# Changing a minibinder against a DUF4376 domain-containing protein

The target is a DUF4376 domain-containing protein from Pseudomonadaceae.

Target sequence: MYATWNETDQRWAFGIKGPGYVEITVNTHSALFAAQASGKGIARGDDGYPCIGEAVKLSINEHHALRTLQINQQCEAAVTGGFWSTALGRSYEYSSQMDDQLNLTGVILAGLDSLYACRDEQGLKEFRPHTAQEIRQVGDDFTAFKLQLLQKANRLKQLLDQALVAGDRAALESVTWEVEP

Starting binder: SRELRRALRELVREVARLIREAMRKGKSPEEIYRMLTAMYQEFADEFGLNYEDLKDYVFRRAIRLMQAQ

A model of the two together, with the target as the first chain:
């Protein structure tokens, strides 16, 4: 495998046989890419070959932007990942993908008793009888579930914004969906 | 040039797609940043652009594109 150093950019290109290229083994390439996956850079060694370099640092603005997007994505995944309701007198799990949300709204608006799909605690999905009132309760439970997640995402993003203003990388990195400080 | 502007728009869209996919797979900000390095290097070399300027331009526009959703 070939590695070519670009003097203007101060960076390596792999697989490209360019001016002043060096040849590296597949094992060396794998080791460099494994180090990169762990957060290290790929530098130019004193021997002119690619080597494991210093840890890569994003700017605090880049880090904040990606963290904000991650919180938004995690919130969306949670909203669409299903929810539980006791509208039928015991806990059932309801699907909440975008088309499921639209379907639930449509059934509520129809105002009729309906067979509606849900899963029991063992994961068995069946179309179960719901009264119009029970369907409305499922909708209310989803609304409350979604609101809690949106508020969590908002609190986490406020913490990300505060860390950015403070220039505090450790605070920025401590904000996760799983652990709300 | 017109060719460069079109290619930049396509790169921005592709970077946004890759970031979205990587986040869905649970990749860290550092992992996402590193996944894009080869794309920036190849594009910069092809069009004779400064790597850091290209990266900053494309990253900022890709983030804006994803936030507009």
């Amino acid at each position: 495998m070939y590695a070519t150093w670009n003097e203007t950019d101060q960076r390596w290109a792999f697989g490209i046989k360019g001016p002043g290229y060096v040849e590296i083994t597949v094992n060396t390439h794998s080791a460099l890419f494994a180090a990169q996956a762990s957060g290290k850079g790929i530098a130019r060694g004193d021997d002119g070959y690619p080597c494991i370099g210093e840890a890569v640092k994003l700017s605090i603005n880049e880090h904040h932007a990606l963290r904000t997007l991650q919180i938004n994505q995690q919130c969306e995944a949670a909203v669409t990942g299903g929810f539980w309701s006791t509208a039928l007198g015991r806990s059932y799990e309801y699907s909440s993908q975008m088309d499921d949300q639209l379907n639930l709204t449509g059934v509520i608006l129809a105002g009729l008793d309906s067979l509606y799909a849900c899963r029991d605690e063992q994961g068995l999905k069946e179309f179960r009888p719901h009264t119009a009132q029970e369907i409305r309760q499922v909708g209310d439970d989803f609304t409350a579930f979604k609101l809690q997640l949106l508020q969590k995402a908002n609190r986490l993003k406020q913490l990300l914004d505060q860390a950015l203003v403070a220039g505090d990388r450790a605070a920025l990195e401590s904000v996760t969906w799983e652990v709300e400080p | 040039s017109r060719e460069l502007r079109r290619a930049l728009r396509e790169l921005v869209r592709e970077v946004a797609r890759l970031i979205r996919e990587a986040m869905r797979k649970g990749k860290s900000p550092e992992e996402i940043y590193r996944m894009l390095t080869a794309m920036y290097q190849e594009f910069a070399d092809e069009f004779g652009l400064n790597y850091e300027d290209l990266k900053d331009y494309v990253f900022r526009r890709a983030i804006r594109l994803m936030q507009a959703q």

Every structure and outcome here comes from computer prediction, and none from a laboratory measurement.

## 1. Binder position 59

True or false: changing phenylalanine 59 to methionine is predicted to cost the binder some binding.

True, predicted binding falls. In helix 3, Phe59 lies against the target's Glu62 and Leu66, whereas methionine only grazes Leu66. The broad ring probably covers this surface better than a flexible chain.

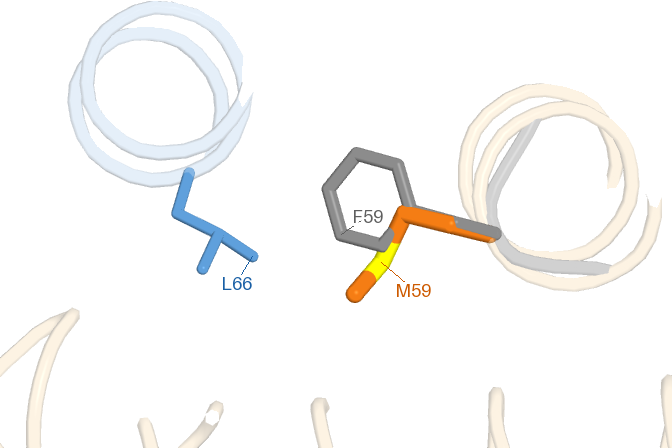
Phenylalanine 59 to methionine near target Leu66, with the old side chain gray, the new one orange and target residues blue. Each close-up shows one of several predicted models, with close polar atoms joined by dashes; the discussion ignores those that don't recur across predictions.

## 2. Binder position 50

Does changing asparagine 50 to serine make the modelled association less stable?

No, it becomes much more stable. Asn50, in a loop, hardly reaches the target's Asp9. Serine hydrogen-bonds to it, and binder Glu52 also settles against it. The short hydroxyl side chain seems well placed for this acid. This mutant becomes the parent sequence.

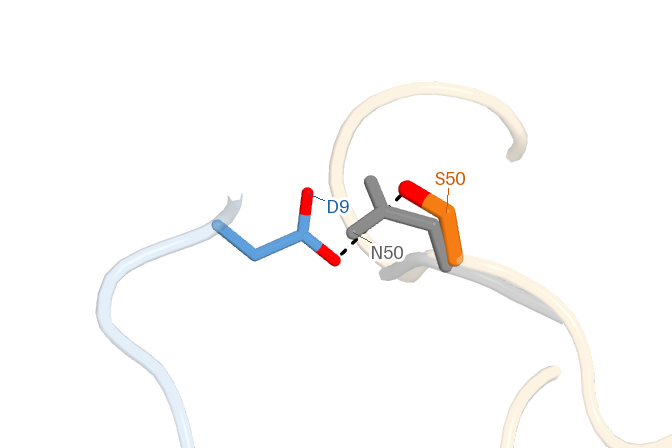
Asparagine 50 to serine beside target Asp9.

## 3. Binder position 51

What is the expected binding outcome of changing tyrosine 51 to leucine?

Probably greatly diminished binding. Both residues, in helix 3, touch the target's Arg11, but the mutant loses this position's backbone hydrogen bond to target Asp9 and binder Gln41's bond to Arg11. The aromatic ring may hold this polar network in place.

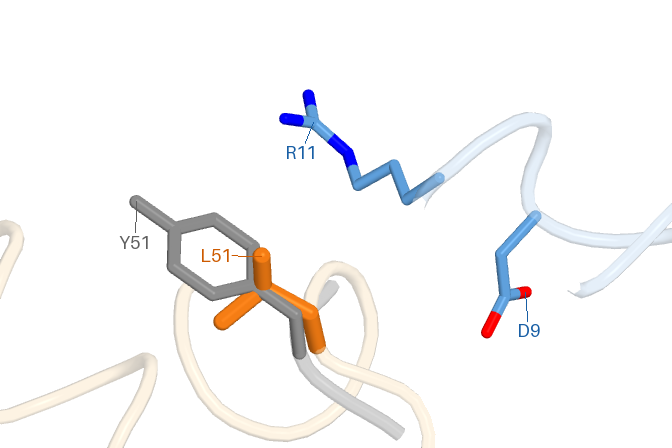
Tyrosine 51 to leucine near target Asp9 and Arg11.

## 4. Binder position 45

What happens to predicted binding when aspartate 45 changes to glutamate?

It deteriorates. From helix 2, Asp45 hydrogen-bonds to the backbone of the target's Phe14. Glutamate still touches Phe14 and reaches target His29 and Phe33, but gives up that bond, while binder Ile19 and Met23 lose contact with target Leu66. The extra length may shift the binder.

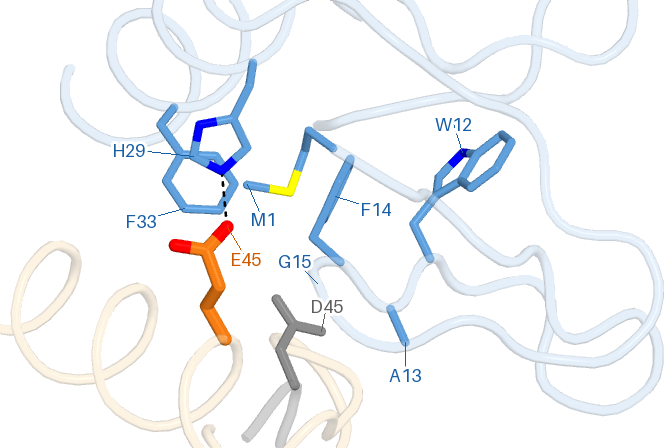
Aspartate 45 to glutamate among target Phe14, His29 and Phe33.

## 5. Binder position 34

True or false: changing arginine 34 to alanine is expected to weaken binding.

False; predicted binding is retained. Arg34, in helix 2, rests on the target's Ser38 and Gly39, while alanine touches target Ala37. Binder Gln41 loses several contacts, but new ones to target Gln70 and Leu58 may compensate. The parent sequence keeps arginine.

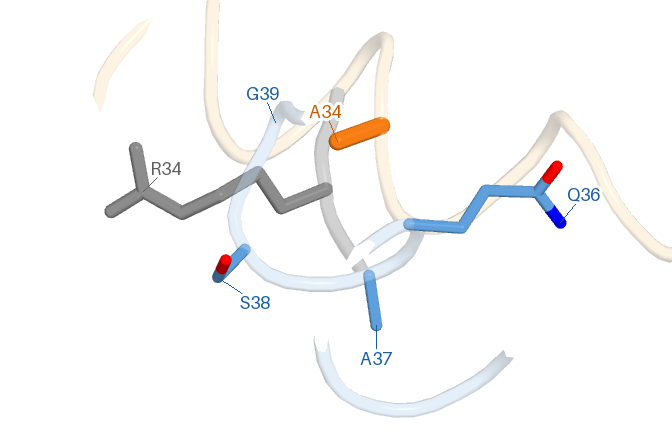
Arginine 34 to alanine near target Ala37, Ser38 and Gly39.

## 6. Binder position 19

Does changing isoleucine 19 to tyrosine make the modelled association less stable?

Yes, stability drops. Either residue packs from helix 1 against the target's Leu66, but with tyrosine, binder Ile32 loses Leu66 and binder Ile63 loses target Ala65. The larger ring probably disturbs this hydrophobic cluster.

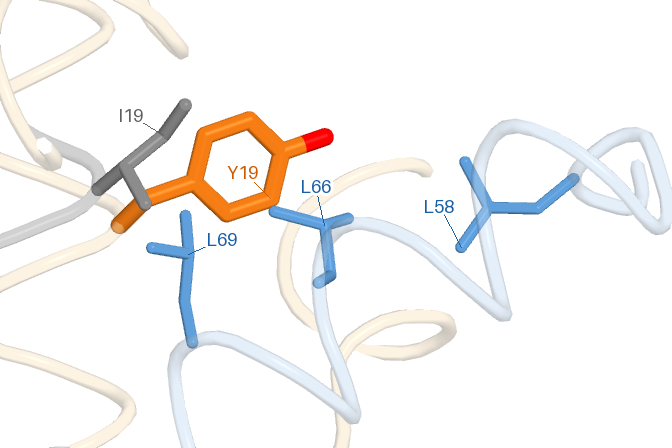
Isoleucine 19 to tyrosine near target Leu58, Leu66 and Leu69.

## 7. Binder position 55

What is the expected binding outcome of changing lysine 55 to glutamine?

Probably much weaker binding. Lys55, in helix 3, forms a salt bridge with the target's Glu62. Neutral glutamine offers only a hydrogen bond, which suggests that the positive charge matters.

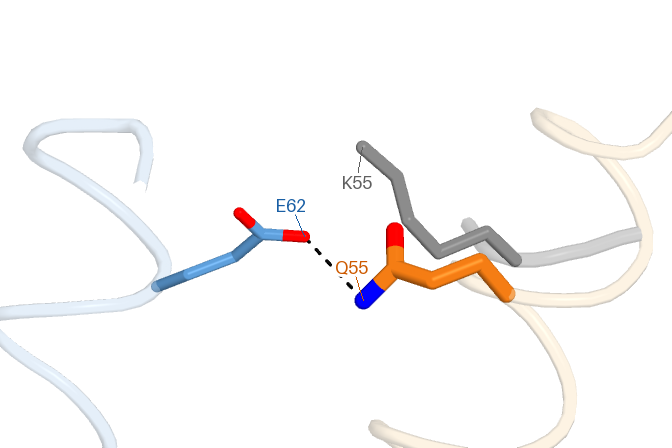
Lysine 55 to glutamine facing target Glu62.

## 8. Binder position 34

What happens to predicted binding when arginine 34 changes to lysine?

It stays about level. Lysine keeps the contact with the target's Gly39 but not Ser38. As alanine is also tolerated, neither length nor charge seems important here. The parent sequence stays as it is.

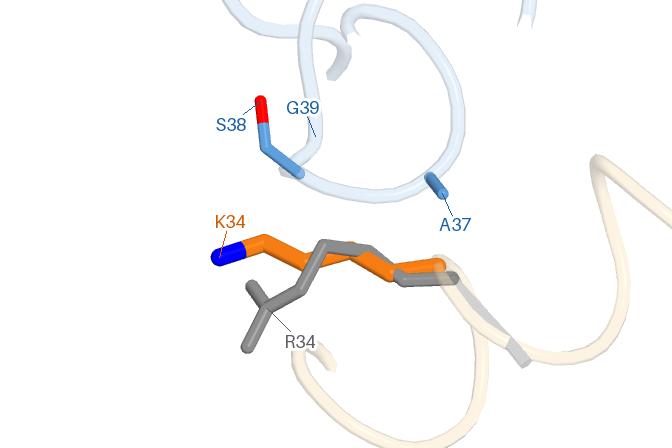
Arginine 34 to lysine near target Ser38 and Gly39.

## 9. Binder position 41

True or false: changing glutamine 41 to asparagine is predicted to cost binding.

True, and the predicted loss is large. From helix 2, Gln41 hydrogen-bonds to the target's Arg11 and Trp12 backbone and packs against its Phe14 and Phe33. Asparagine bonds instead to target Gln36 and the Phe33 backbone, apparently too short to reach the strand. Binder Asp45 and Glu52 also lose packing. Those wider losses may matter, since mutant 5 sheds the same Gln41 bonds without harm.

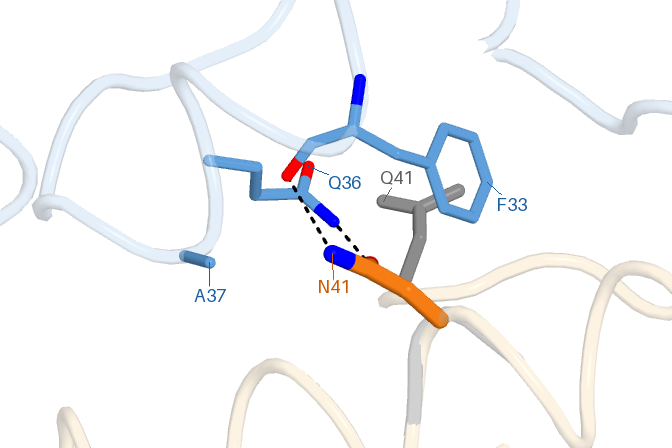
Glutamine 41 to asparagine near target Phe33 and Gln36.

## 10. Binder position 30

Does changing glutamate 30 to tyrosine make the modelled association less stable?

Yes, far less stable. Glu30, in helix 2, sits near the like-charged target Glu173. Tyrosine replaces that apparent repulsion with a hydrogen bond and packs against target His63. These contacts look favorable and do not explain the loss.

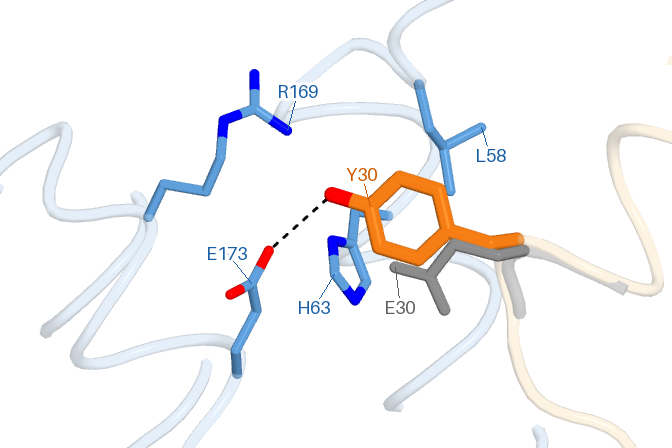
Glutamate 30 to tyrosine near target His63 and Glu173.

## 11. Binder position 24

What is the expected binding outcome of changing arginine 24 to glutamate?

Probably sharply diminished binding. Arg24, in helix 1, only brushes the target's Gln73, and glutamate makes no lasting contact. So small a difference hardly explains the result, though the reversed charge may contribute.

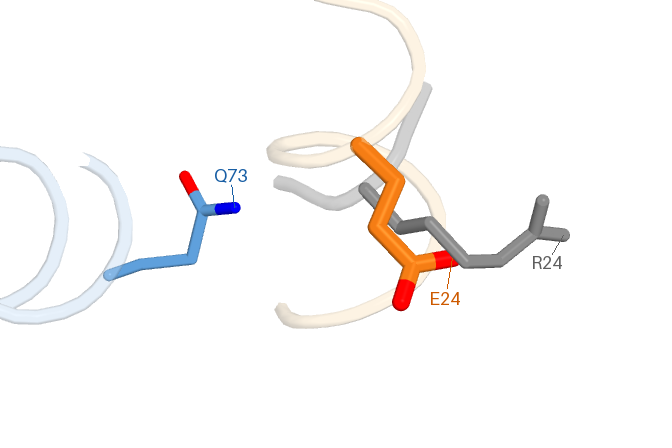
Arginine 24 to glutamate near target Gln73.

## 12. Binder position 45

What happens to predicted binding when aspartate 45 changes to leucine?

It deteriorates severely. Leucine packs against the target's Met1 and Phe14, but its side chain cannot hydrogen-bond to the Phe14 backbone. Binder Gln41 also loses its bonds to target Arg11 and Trp12. Together with the glutamate result, this suggests a need for a short hydrogen-bond acceptor.

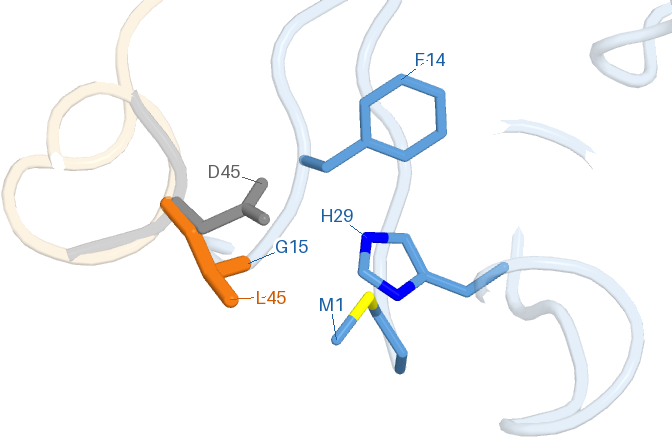
Aspartate 45 to leucine near target Met1 and Phe14.

## 13. Binder position 19

True or false: changing isoleucine 19 to glutamate is expected to weaken binding.

True, predicted binding falls steeply. Ile19 packs against the target's Leu66, but the mutant has no reliable modelled placement, so its contacts are unknown. Burying a charge in this hydrophobic patch would plausibly be costly.

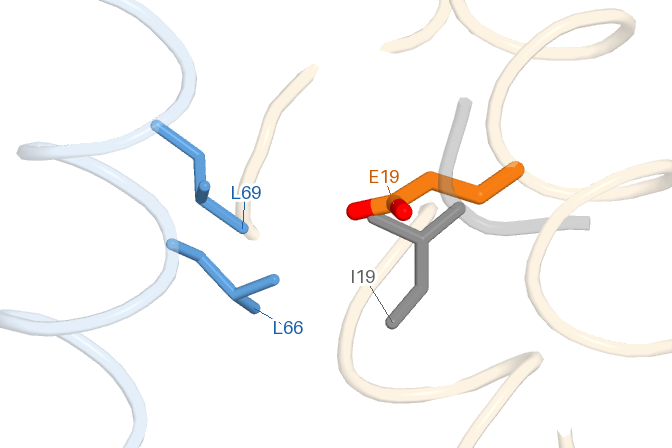
Isoleucine 19 to glutamate near target Leu66 and Leu69, with the mutant laid onto the parent sequence's pose.

## 14. Binder position 50

Does changing serine 50 to glutamate make the modelled association less stable?

Yes, it becomes less stable. Glutamate hydrogen-bonds to the target's Asn6, but replaces serine's bond to target Asp9 with a nearby negative charge. Both the lost bond and the repulsion probably count against it.

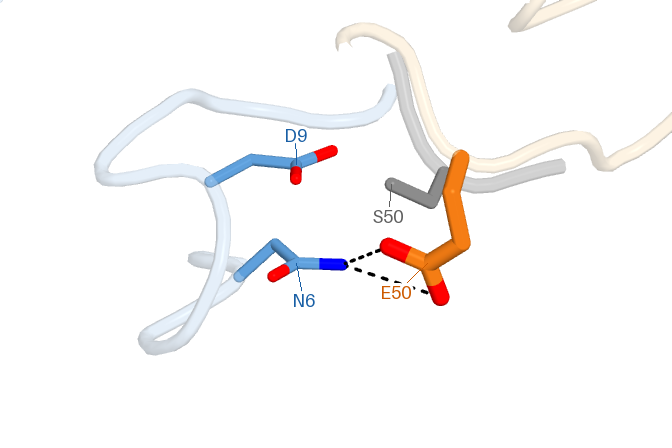
Serine 50 to glutamate near target Asn6 and Asp9.

## 15. Binder position 23

What is the expected binding outcome of changing methionine 23 to leucine?

Probably improved binding. From helix 1, Met23 touches the target's Leu66, Leu69 and Gln70. Leucine keeps the last two and trades Leu66 for target Gln73. Its branched, less flexible side chain may fit this helix face better. This mutant becomes the parent sequence.

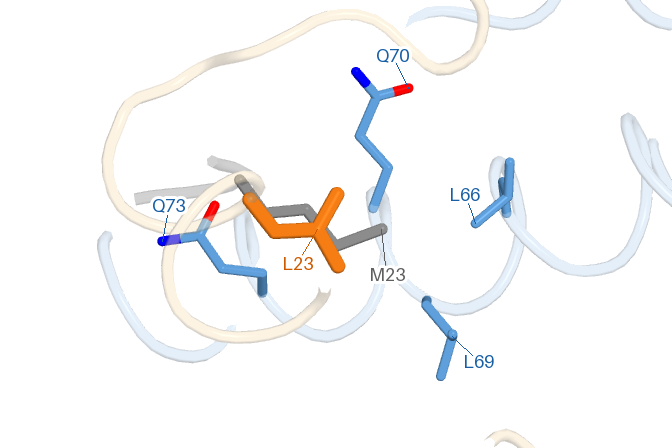
Methionine 23 to leucine near target Leu66, Leu69, Gln70 and Gln73.

## 16. Binder position 66

What happens to predicted binding when methionine 66 changes to valine?

It stays about level. Both side chains pack from helix 3 against the target's Leu69, which binder Gln67 now touches too. A smaller hydrophobic residue seems sufficient, but the parent sequence keeps methionine.

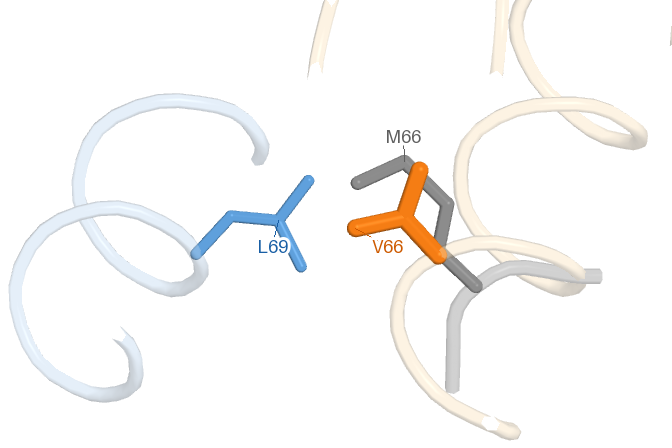
Methionine 66 to valine beside target Leu69.

## What the predictions favor

The best design carries asparagine 50 to serine and methionine 23 to leucine. It is predicted to bind far better than the starting binder, with a confidently modelled interface.

Final binder: SRELRRALRELVREVARLIREALRKGKSPEEIYRMLTAMYQEFADEFGLSYEDLKDYVFRRAIRLMQAQ

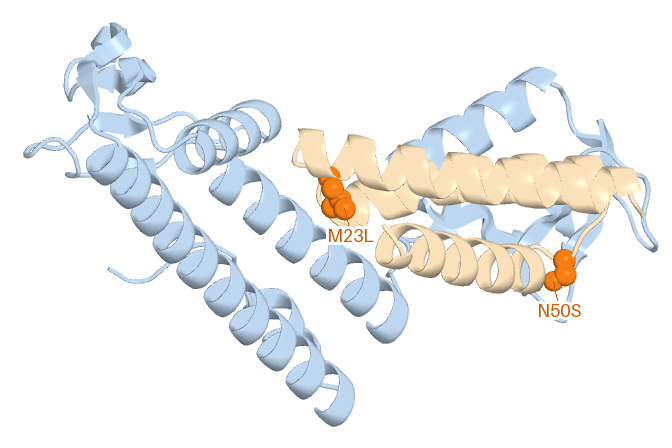
The final complex, with the target pale blue, the binder pale orange and the changed side chains, Leu23 and Ser50, as orange spheres.

Against the target helix bearing Leu66 and Leu69, the predictions favor fitted hydrophobic side chains on the binder: isoleucine at 19, leucine at 23 and phenylalanine at 59. Binder Lys55 supplies a positive partner for target Glu62.

Along the target's Asp9 loop and the strand from Arg11 to Phe14, they favor precise polar contacts: binder Gln41 for reach, the short Asp45, the hydroxyl of Ser50 and the aromatic Tyr51. Binder positions 34 and 66 tolerate the alternatives tried.

The predictions disfavor a bulky ring or an acid at binder position 19, an acid at 50, loss of charge at 55, a shorter side chain at 41, and a longer or nonpolar one at 45. They also favor keeping binder Arg24 and Glu30, although the contacts do not show why.